# Side-chain changes in a minibinder against a bacterial glyoxalase-family protein

The target was a bacterial glyoxalase/bleomycin resistance protein/dioxygenase.

Target sequence: MDYKFSHIGIPTTENKNWDGFYEPGKIHYTEFNKDEYSIEWVKFDADSPMPELMRTVPHVAYFVDNMEDALQGKDILVDTFSPAEGVRVAFIKHNGTPVEFMEVKE

Starting binder sequence: DSAQALYMIYVAHRALGELSGDDPRARRIARRLVREFIRRVRRSGSDDREELVRMLEDMVRRVLREAGIEGDPLDAVEAFMGLSPELKRRLRQR

In silico complex, binder last:
Amino acid sequence: MDYKFSHIGIPTTENKNWDGFYEPGKIHYTEFNKDEYSIEWVKFDADSPMPELMRTVPHVAYFVDNMEDALQGKDILVDTFSPAEGVRVAFIKHNGTPVEFMEVKE
Amino acid sequence: DSAQALYMIYVAHRALGELSGDDPRARRIARRLVREFIRRVRRSGSDDREELVRMLEDMVRRVLREAGIEGDPLDAVEAFMGLSPELKRRLRQR
Repeated sequence: MDYKFSHIGIPTTENKNWDGFYEPGKIHYTEFNKDEYSIEWVKFDADSPMPELMRTVPHVAYFVDNMEDALQGKDILVDTFSPAEGVRVAFIKHNGTPVEFMEVKE
Repeated sequence: DSAQALYMIYVAHRALGELSGDDPRARRIARRLVREFIRRVRRSGSDDREELVRMLEDMVRRVLREAGIEGDPLDAVEAFMGLSPELKRRLRQR
């Protein structure tokens, strides 16, 4: 499996100039593509359905060629969903740490 | 695909919805042009950020022109990604 580093997501309780809001997860976020260090800052509303691990521990994200192959045998934290057309993401738990896989289509 | 190419493909997918809004014609145009951009990026094999951003700007310019949407292509790109002042200056020299 070829993993290419994408970004680090860091949960925060501070209010920032958010770039967007992902309503199904109740997640305010900054665009990691705008950050010099490729950091996505995330803030979860109190009623967020996301797992405690995602809300409290930074995650590392990688582009993968094939989501199904990447998820084989993994401890799935949040199963595959599509935050935008042409993009699929999933979260696994790796040694207590959230890891995100990102698949971009053509 | 290089990491830079994958970043650009991700940005292009994010931009599709914003550029087209709720207009079905604009959405059809944007979807086609984003697809063409992705093919161009992959054929190039490029990992050079400036080269890839020029391709992205060209795609955005074409979407705006074909859909009849007013706007500066480079400002639209900047809505989805960081551009250093130096890079932005070089891109505007064309």

All structures and binding effects described here were predicted by a model, and experiments might show something different.

## Helix 1 and the edge of helix 4

Trial 1 made the change L6F in the binder's helix 1, and the predicted effect was neutral. Leucine had rested against target K4 and F63. Phenylalanine kept both partners and also reached target V104, while the backbone of binder F80 gained a hydrogen bond to target N33. The site seemed to have room for a larger hydrophobic group without rewarding it. The starting design remained the running best.

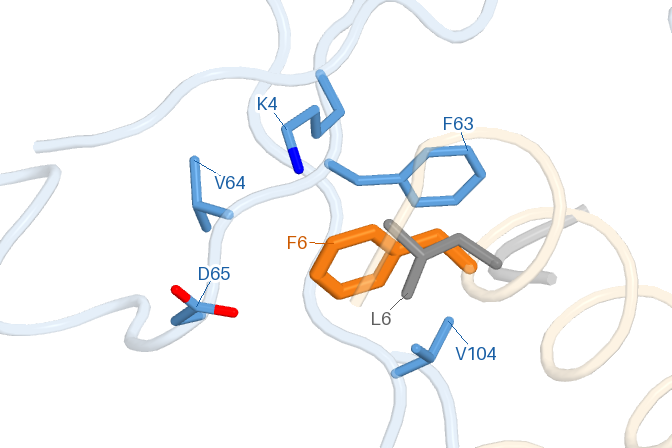
L6F is shown with the old side chain in gray, the new one in orange, and target residues including K4, F63 and V104 in blue. These views use one predicted model apiece and draw its polar contacts as dashes; the text counts only contacts that most of the models share.

In trial 2, Y10F + R39L, the modelled interaction got weaker. Binder Y10, on helix 1, had sat on a hydrophobic patch formed by target F32, F63, V87 and M102. Phenylalanine held these contacts and added V104, but binder Y7 lost its hydrogen bond to target S38. Position 39, on helix 2, had no lasting contact with either side chain. The tyrosine hydroxyl may have mattered, although its removal could not be separated from R39L. Neither change was kept.

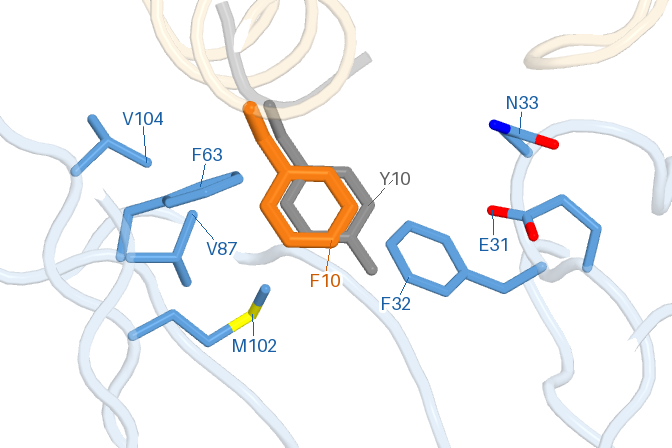
Y10F is shown with target F32, F63, V87, M102 and V104.

Trial 3, E78R in helix 4, left the expected affinity about where it was. Glutamate had only grazed target K34, and arginine found no stable partner. Elsewhere, binder A3 met target K4 and the binder's F80 backbone bonded to target N33, while binder Y7 let go of target S6. The charge reversal apparently mattered little at this fringe of the interface, and it was dropped.

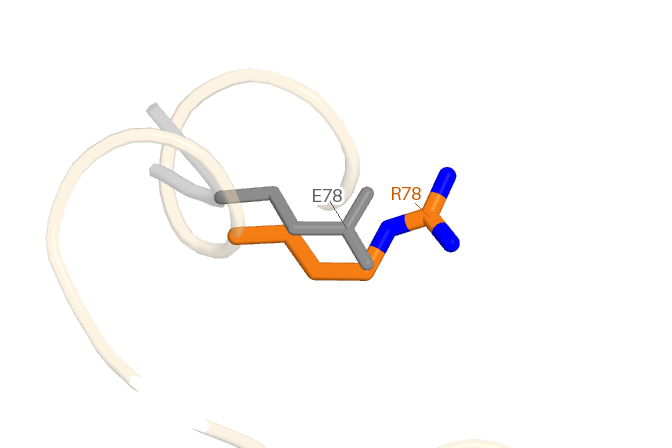
E78R is shown with no target residue near enough to draw.

Trial 4 introduced F80W, also in helix 4, with a neutral predicted effect. Phenylalanine had lightly brushed target N33 and K34. With tryptophan, the backbone at this position formed a hydrogen bond to N33, and binder M81 settled against the same residue. These additions brought no clear advantage, so F80 stayed.

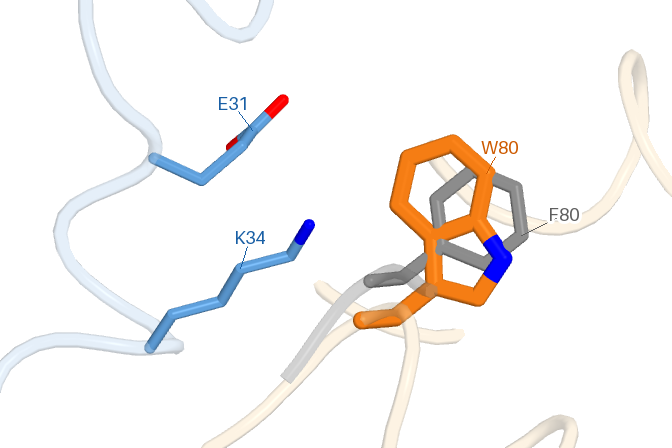
F80W is shown beside target E31 and K34.

Trial 5 placed Y7R in helix 1, and the predicted effect was strongly positive. Tyrosine had lain against target S6, F32 and N33, with hydrogen bonds to the S6 backbone and to S38. Arginine preserved the interactions with S6, gave up F32 and S38, and hydrogen-bonded to N33. Binder A3 and M81 gained contacts with target K4 and N33, respectively, while the backbone of binder A79 lost its bond to target K34.

A flexible, positively charged side chain plausibly suited this polar spot better than an aromatic ring, since backbone and amide oxygens interact well with cations. The Y7R design became the running best.

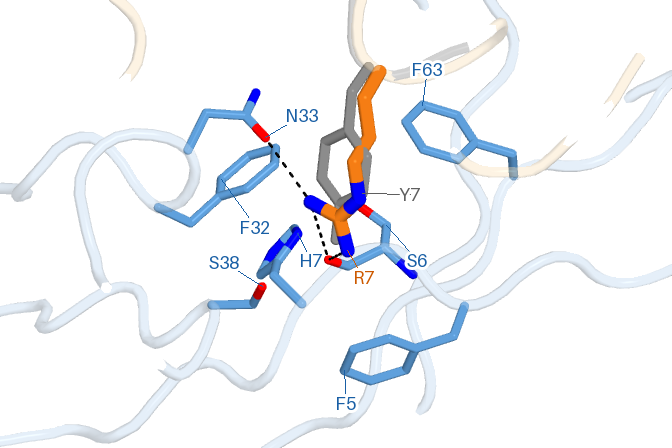
Y7R is shown among target F5, S6, F32, N33 and S38.

Trial 6 combined R14Q + E78K and was expected to reduce affinity sharply. Binder R14, on helix 1, had made a hydrogen bond to target Y29 and a salt bridge to target E31. The shorter, uncharged glutamine made neither and merely skimmed target A84. Other contacts shifted too, including the loss of binder V11 from target N33. Lysine at binder position 78 had no regular partner. Because E78R had been neutral earlier, losing R14 was the likelier cause, though it was not tested alone. Both changes were discarded.

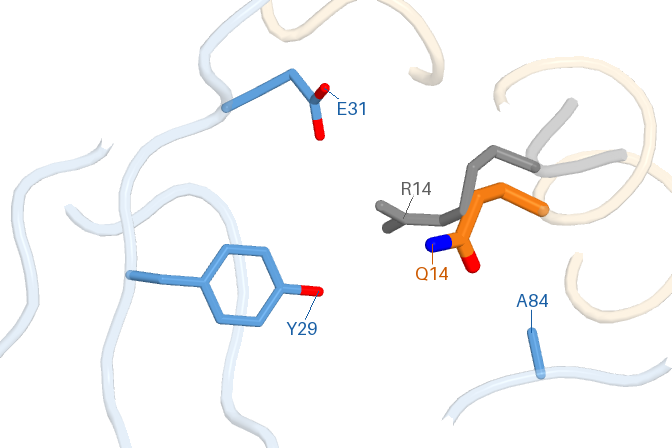
R14Q is shown with target Y29, E31 and A84.

## The rim near the target's termini and positions outside the contact surface

With S2W + S20A in trial 7, the modelled interaction got stronger. Both positions belonged to helix 1. Serine 2 had made glancing contact with target K4, and tryptophan touched K4 and E106 just as lightly. Position 20 had no consistent contact before or after.

The clearer differences lay nearby. Binder D1 exchanged its backbone hydrogen bond to target K4 for a salt bridge, and binder R7 added a bond to the backbone of target F5, while binder A3 and V11 lost their contacts. The benefit may therefore have been indirect, and it could not be assigned to either change. Both entered the running best.

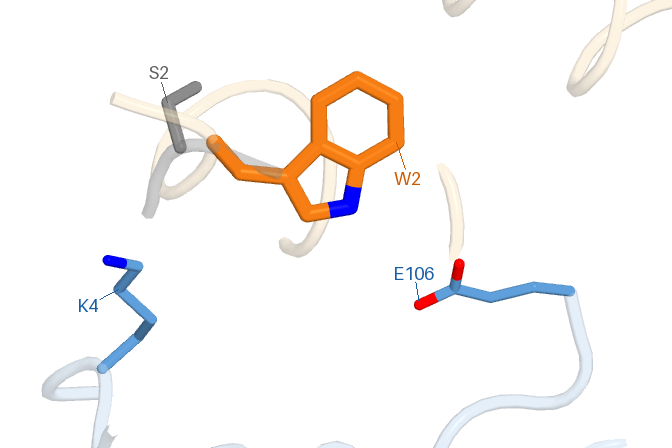
S2W is shown near target K4 and E106.

Trial 8, I38R in helix 2, had a negative predicted effect. Isoleucine had leaned on target E106. Arginine lay along target K105 and E106 and hydrogen-bonded to their backbones. Meanwhile, binder H13 lost its packing against K105 and gained a bond to the backbone of target E85. One possible reading is that the new bonds did not repay the cost of ordering a long, charged side chain and stripping water from it. I38 was retained.

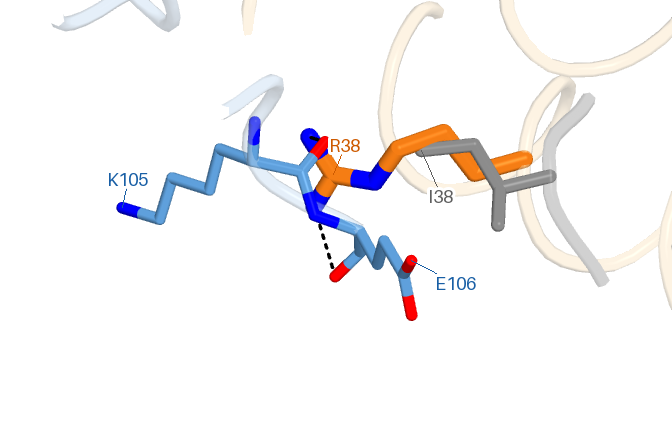
I38R is shown alongside target K105 and E106.

Trial 9 made A15L in helix 1, which was expected to enhance affinity. Neither alanine nor leucine engaged the target steadily, and the contact gained was between binder H13 and target V87. Leucine may have improved the binder's internal packing and helped seat the helix, but direct contacts at position 15 did not explain the result. The change was carried forward with Y7R, S2W and S20A.

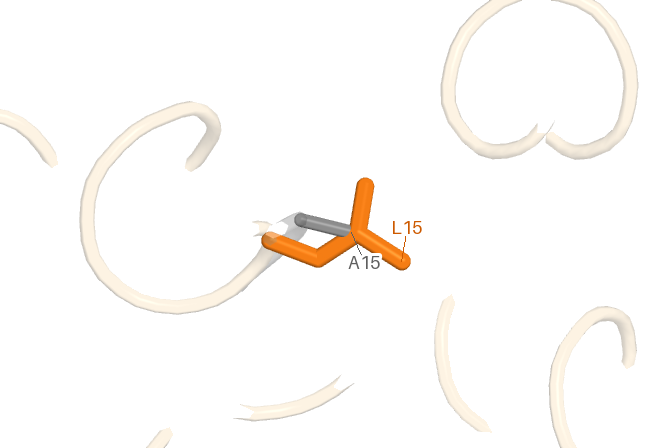
A15L is shown without target residues, as none lay close enough.

## Helix 1 against the target's first strand and F63

In trial 10, L6D made the modelled interaction weaker. Leucine had nestled against target K4 and F63. Aspartate still touched F63 and formed a salt bridge to K4, but binder D1 lost its own bridge to that lysine. The ion pair had thus simply moved, and a carboxylate now stood beside an aromatic surface that probably preferred a nonpolar neighbour. The running best kept L6.

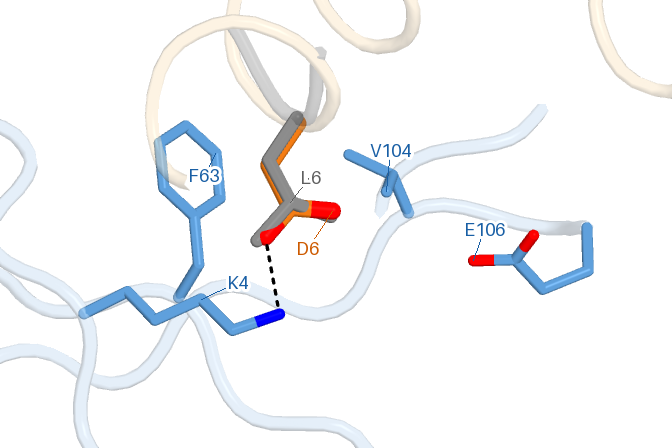
L6D is shown with target K4, F63, V104 and E106.

Trial 11 tested R7K, and the expected affinity was essentially unchanged. Arginine had hydrogen-bonded to target N33 and to the backbones of target F5 and S6, whereas lysine made only faint contact with target N33 and F63. The contacts did not explain why losing those bonds cost so little. The shared positive charge may have counted for more than the exact bonding pattern. Arginine remained in place.

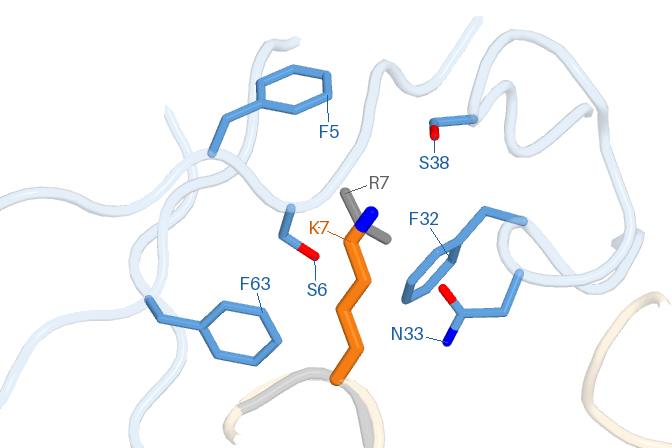
R7K is shown amid target F5, S6, N33 and F63.

For L6I in trial 12, the predicted effect was neutral. Isoleucine kept leucine's contact with target F63 but traded K4 for V104 and E106. Binder W2 made firmer contact with target K4, as did binder R42 with target E106. Taken with L6F and L6D, this suggested that position 6 needed hydrophobic character more than a particular shape. The change was not adopted.

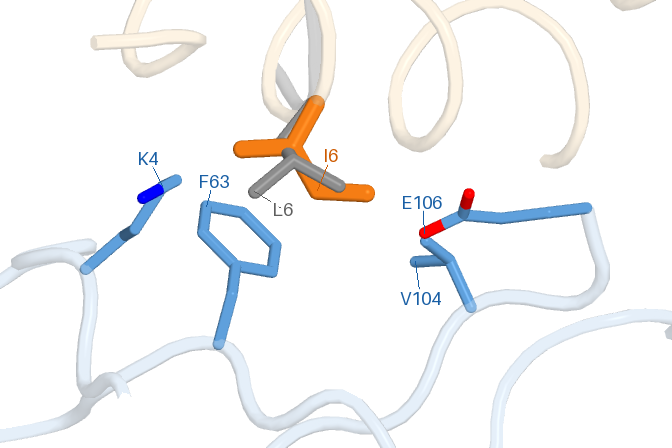
L6I is shown next to target K4, F63, V104 and E106.

## Helices 4 and 1 around target residues 31 to 34

Trial 13, F80L, left the modelled interaction about as strong as before. In the running best, binder F80 now rested on target E31, and leucine did the same. Binder R31 stopped packing against target E85, with no evident penalty. An aromatic ring seemed dispensable at position 80, but leucine offered no gain and was not kept.

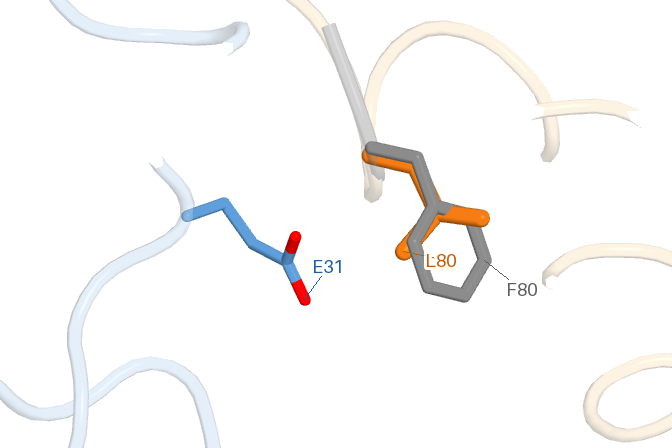
F80L is shown beside target E31.

Trial 14 paired R7L + L16V, both in helix 1, and the predicted effect was negative. Leucine at position 7 lay against target F32, N33 and F63, but its side chain could not supply arginine's charge or its hydrogen bonds to target F5, S6 and N33. Valine at position 16 lost the marginal contact that leucine had made with target E85. This trial alone could not divide the loss between the changes, and both were set aside.

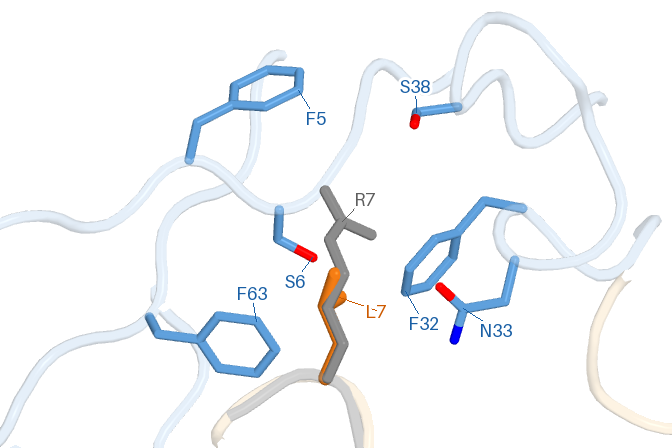
R7L is shown with target F5, S6, F32, N33 and F63.

F80N, in trial 15, was expected to reduce affinity. Where phenylalanine had pressed against target E31, asparagine only brushed E31, N33 and K34. Since tryptophan and leucine had both been tolerated, the position appeared to favor a sizeable nonpolar side chain, perhaps to cover the aliphatic part of E31 or to support helix 4 itself. The running best was unchanged.

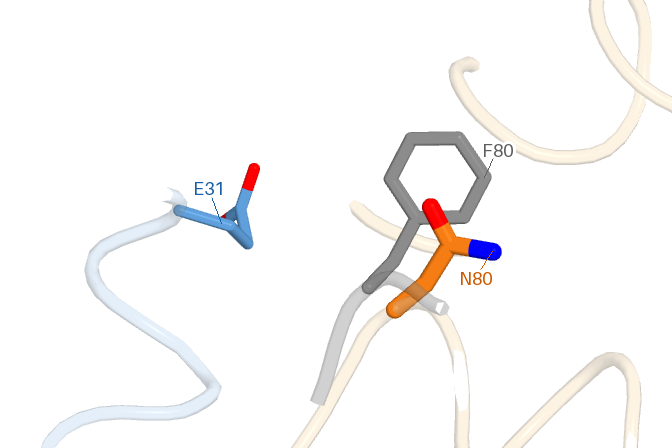
F80N is shown near target E31.

Trial 16 shortened an acidic side chain with E78D, and the predicted effect was neutral. Both glutamate and aspartate lay just within reach of target K34. The backbone hydrogen bond between binder G82 and target N33 disappeared, which suggested that this bond was not essential. E78 stayed.

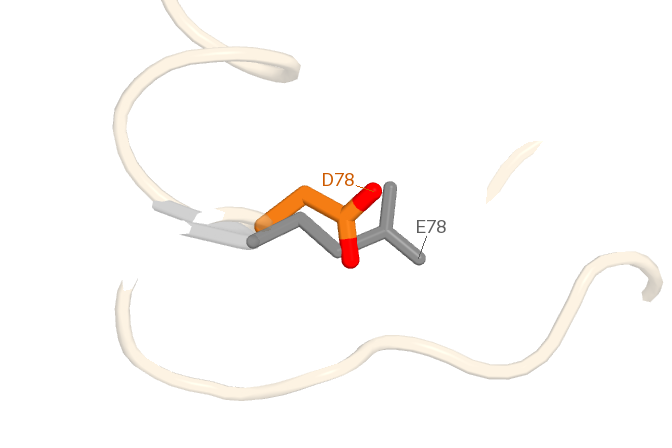
E78D is shown with no target residue within drawing distance.

In trial 17, A79N made no appreciable difference to the expected affinity. Alanine had been in slight contact with target E31 and K34, and asparagine was equally peripheral. Its amide found no steady hydrogen-bond partner on the target, so the added polarity apparently went unused. The change was left out.

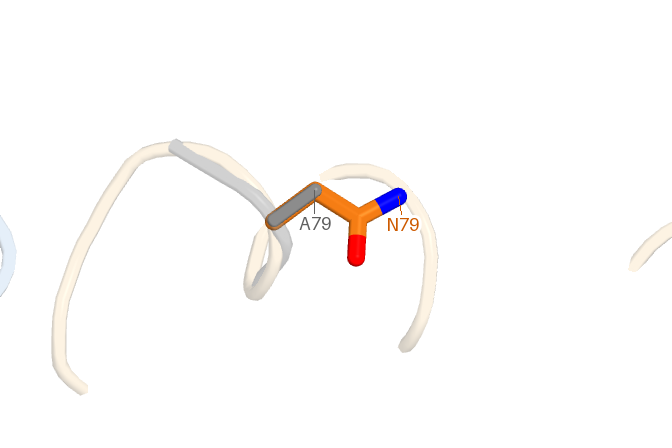
A79N is shown alongside target E31 and K34.

With Y10V in trial 18, the modelled interaction got much weaker. Tyrosine had spanned target F32, F63, V87, M102 and V104, while valine reached only F63 and V104. Binder D1 also lost its salt bridge to target K4. New hydrogen bonds from binder R7 to target S38 and from binder H13 to the target's E85 backbone did not compensate. Hydrophobicity alone seemed insufficient here, probably because a short, branched side chain could not cover so broad a patch. Y10 was retained.

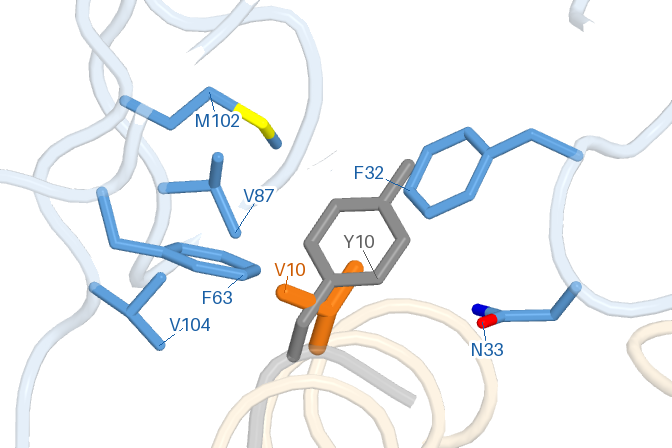
Y10V is shown among target F32, F63, V87, M102 and V104.

Trial 19 made R7L on its own, and the predicted effect was negative. Leucine contacted only target N33, and arginine's hydrogen bonds to target F5, S6 and N33 were gone. R7L was therefore enough to lower the predicted affinity without L16V. Lysine had also lacked those bonds yet matched arginine, so the loss of positive charge was the explanation that best fitted the series. The change was rejected.

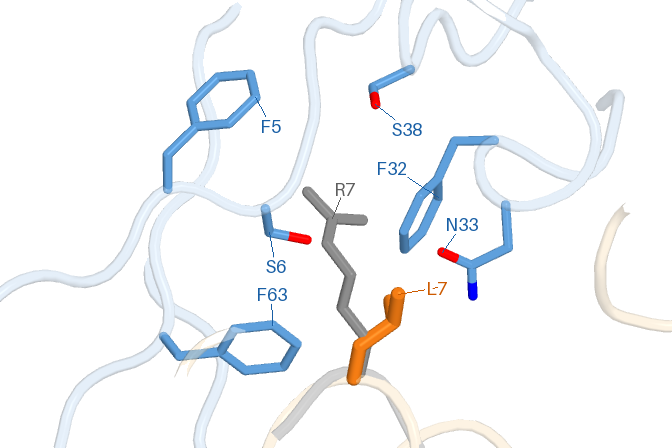
R7L is shown near target F5, S6, F32, N33 and S38.

## The interface as a whole

The best design overall carried S2W + Y7R + A15L + S20A, and its modelled interaction was much stronger than that of the starting design.

Final binder sequence: DWAQALRMIYVAHRLLGELAGDDPRARRIARRLVREFIRRVRRSGSDDREELVRMLEDMVRRVLREAGIEGDPLDAVEAFMGLSPELKRRLRQR

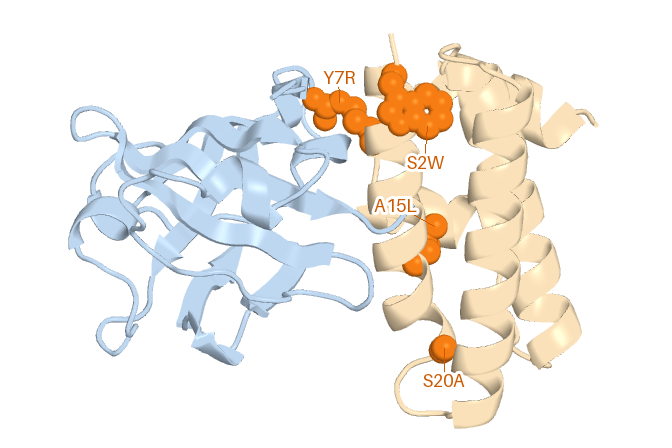
The final complex is shown with the target in pale blue, the binder in pale orange, and side chains that differ from the start as orange spheres.

In this confidently predicted interface, the binder's helix 1 made most of the contacts. The predictions favored a large aromatic residue at position 10, with tyrosine the best supported, over the target patch of F32, F63, V87, M102 and V104. They favored arginine or lysine at position 7, near target S6 and N33, and a hydrophobic residue at position 6 against target F63. Binder R14, paired with target Y29 and E31, appeared worth preserving, although that evidence came from a double change. Binder I9 and H13 extended the contact surface but were never varied.

Around this centre, the predictions preferred isoleucine to arginine at binder position 38 and a bulky nonpolar residue at position 80. They also favored L15 and the combination of W2 with A20, despite little direct contact. Binder R27 and R31 formed salt bridges with target E85, and binder R42 with target E106, though their contributions went untested. Positions 78 and 79 were indifferent to the single changes tried.

The predictions argued against shrinking binder position 10, removing the positive charge at 7 and probably at 14, and placing an acid at 6 or a small polar residue at 80. At positions 6 and 38, a new salt bridge or hydrogen bond did not make up for the hydrophobic side chain that was given up.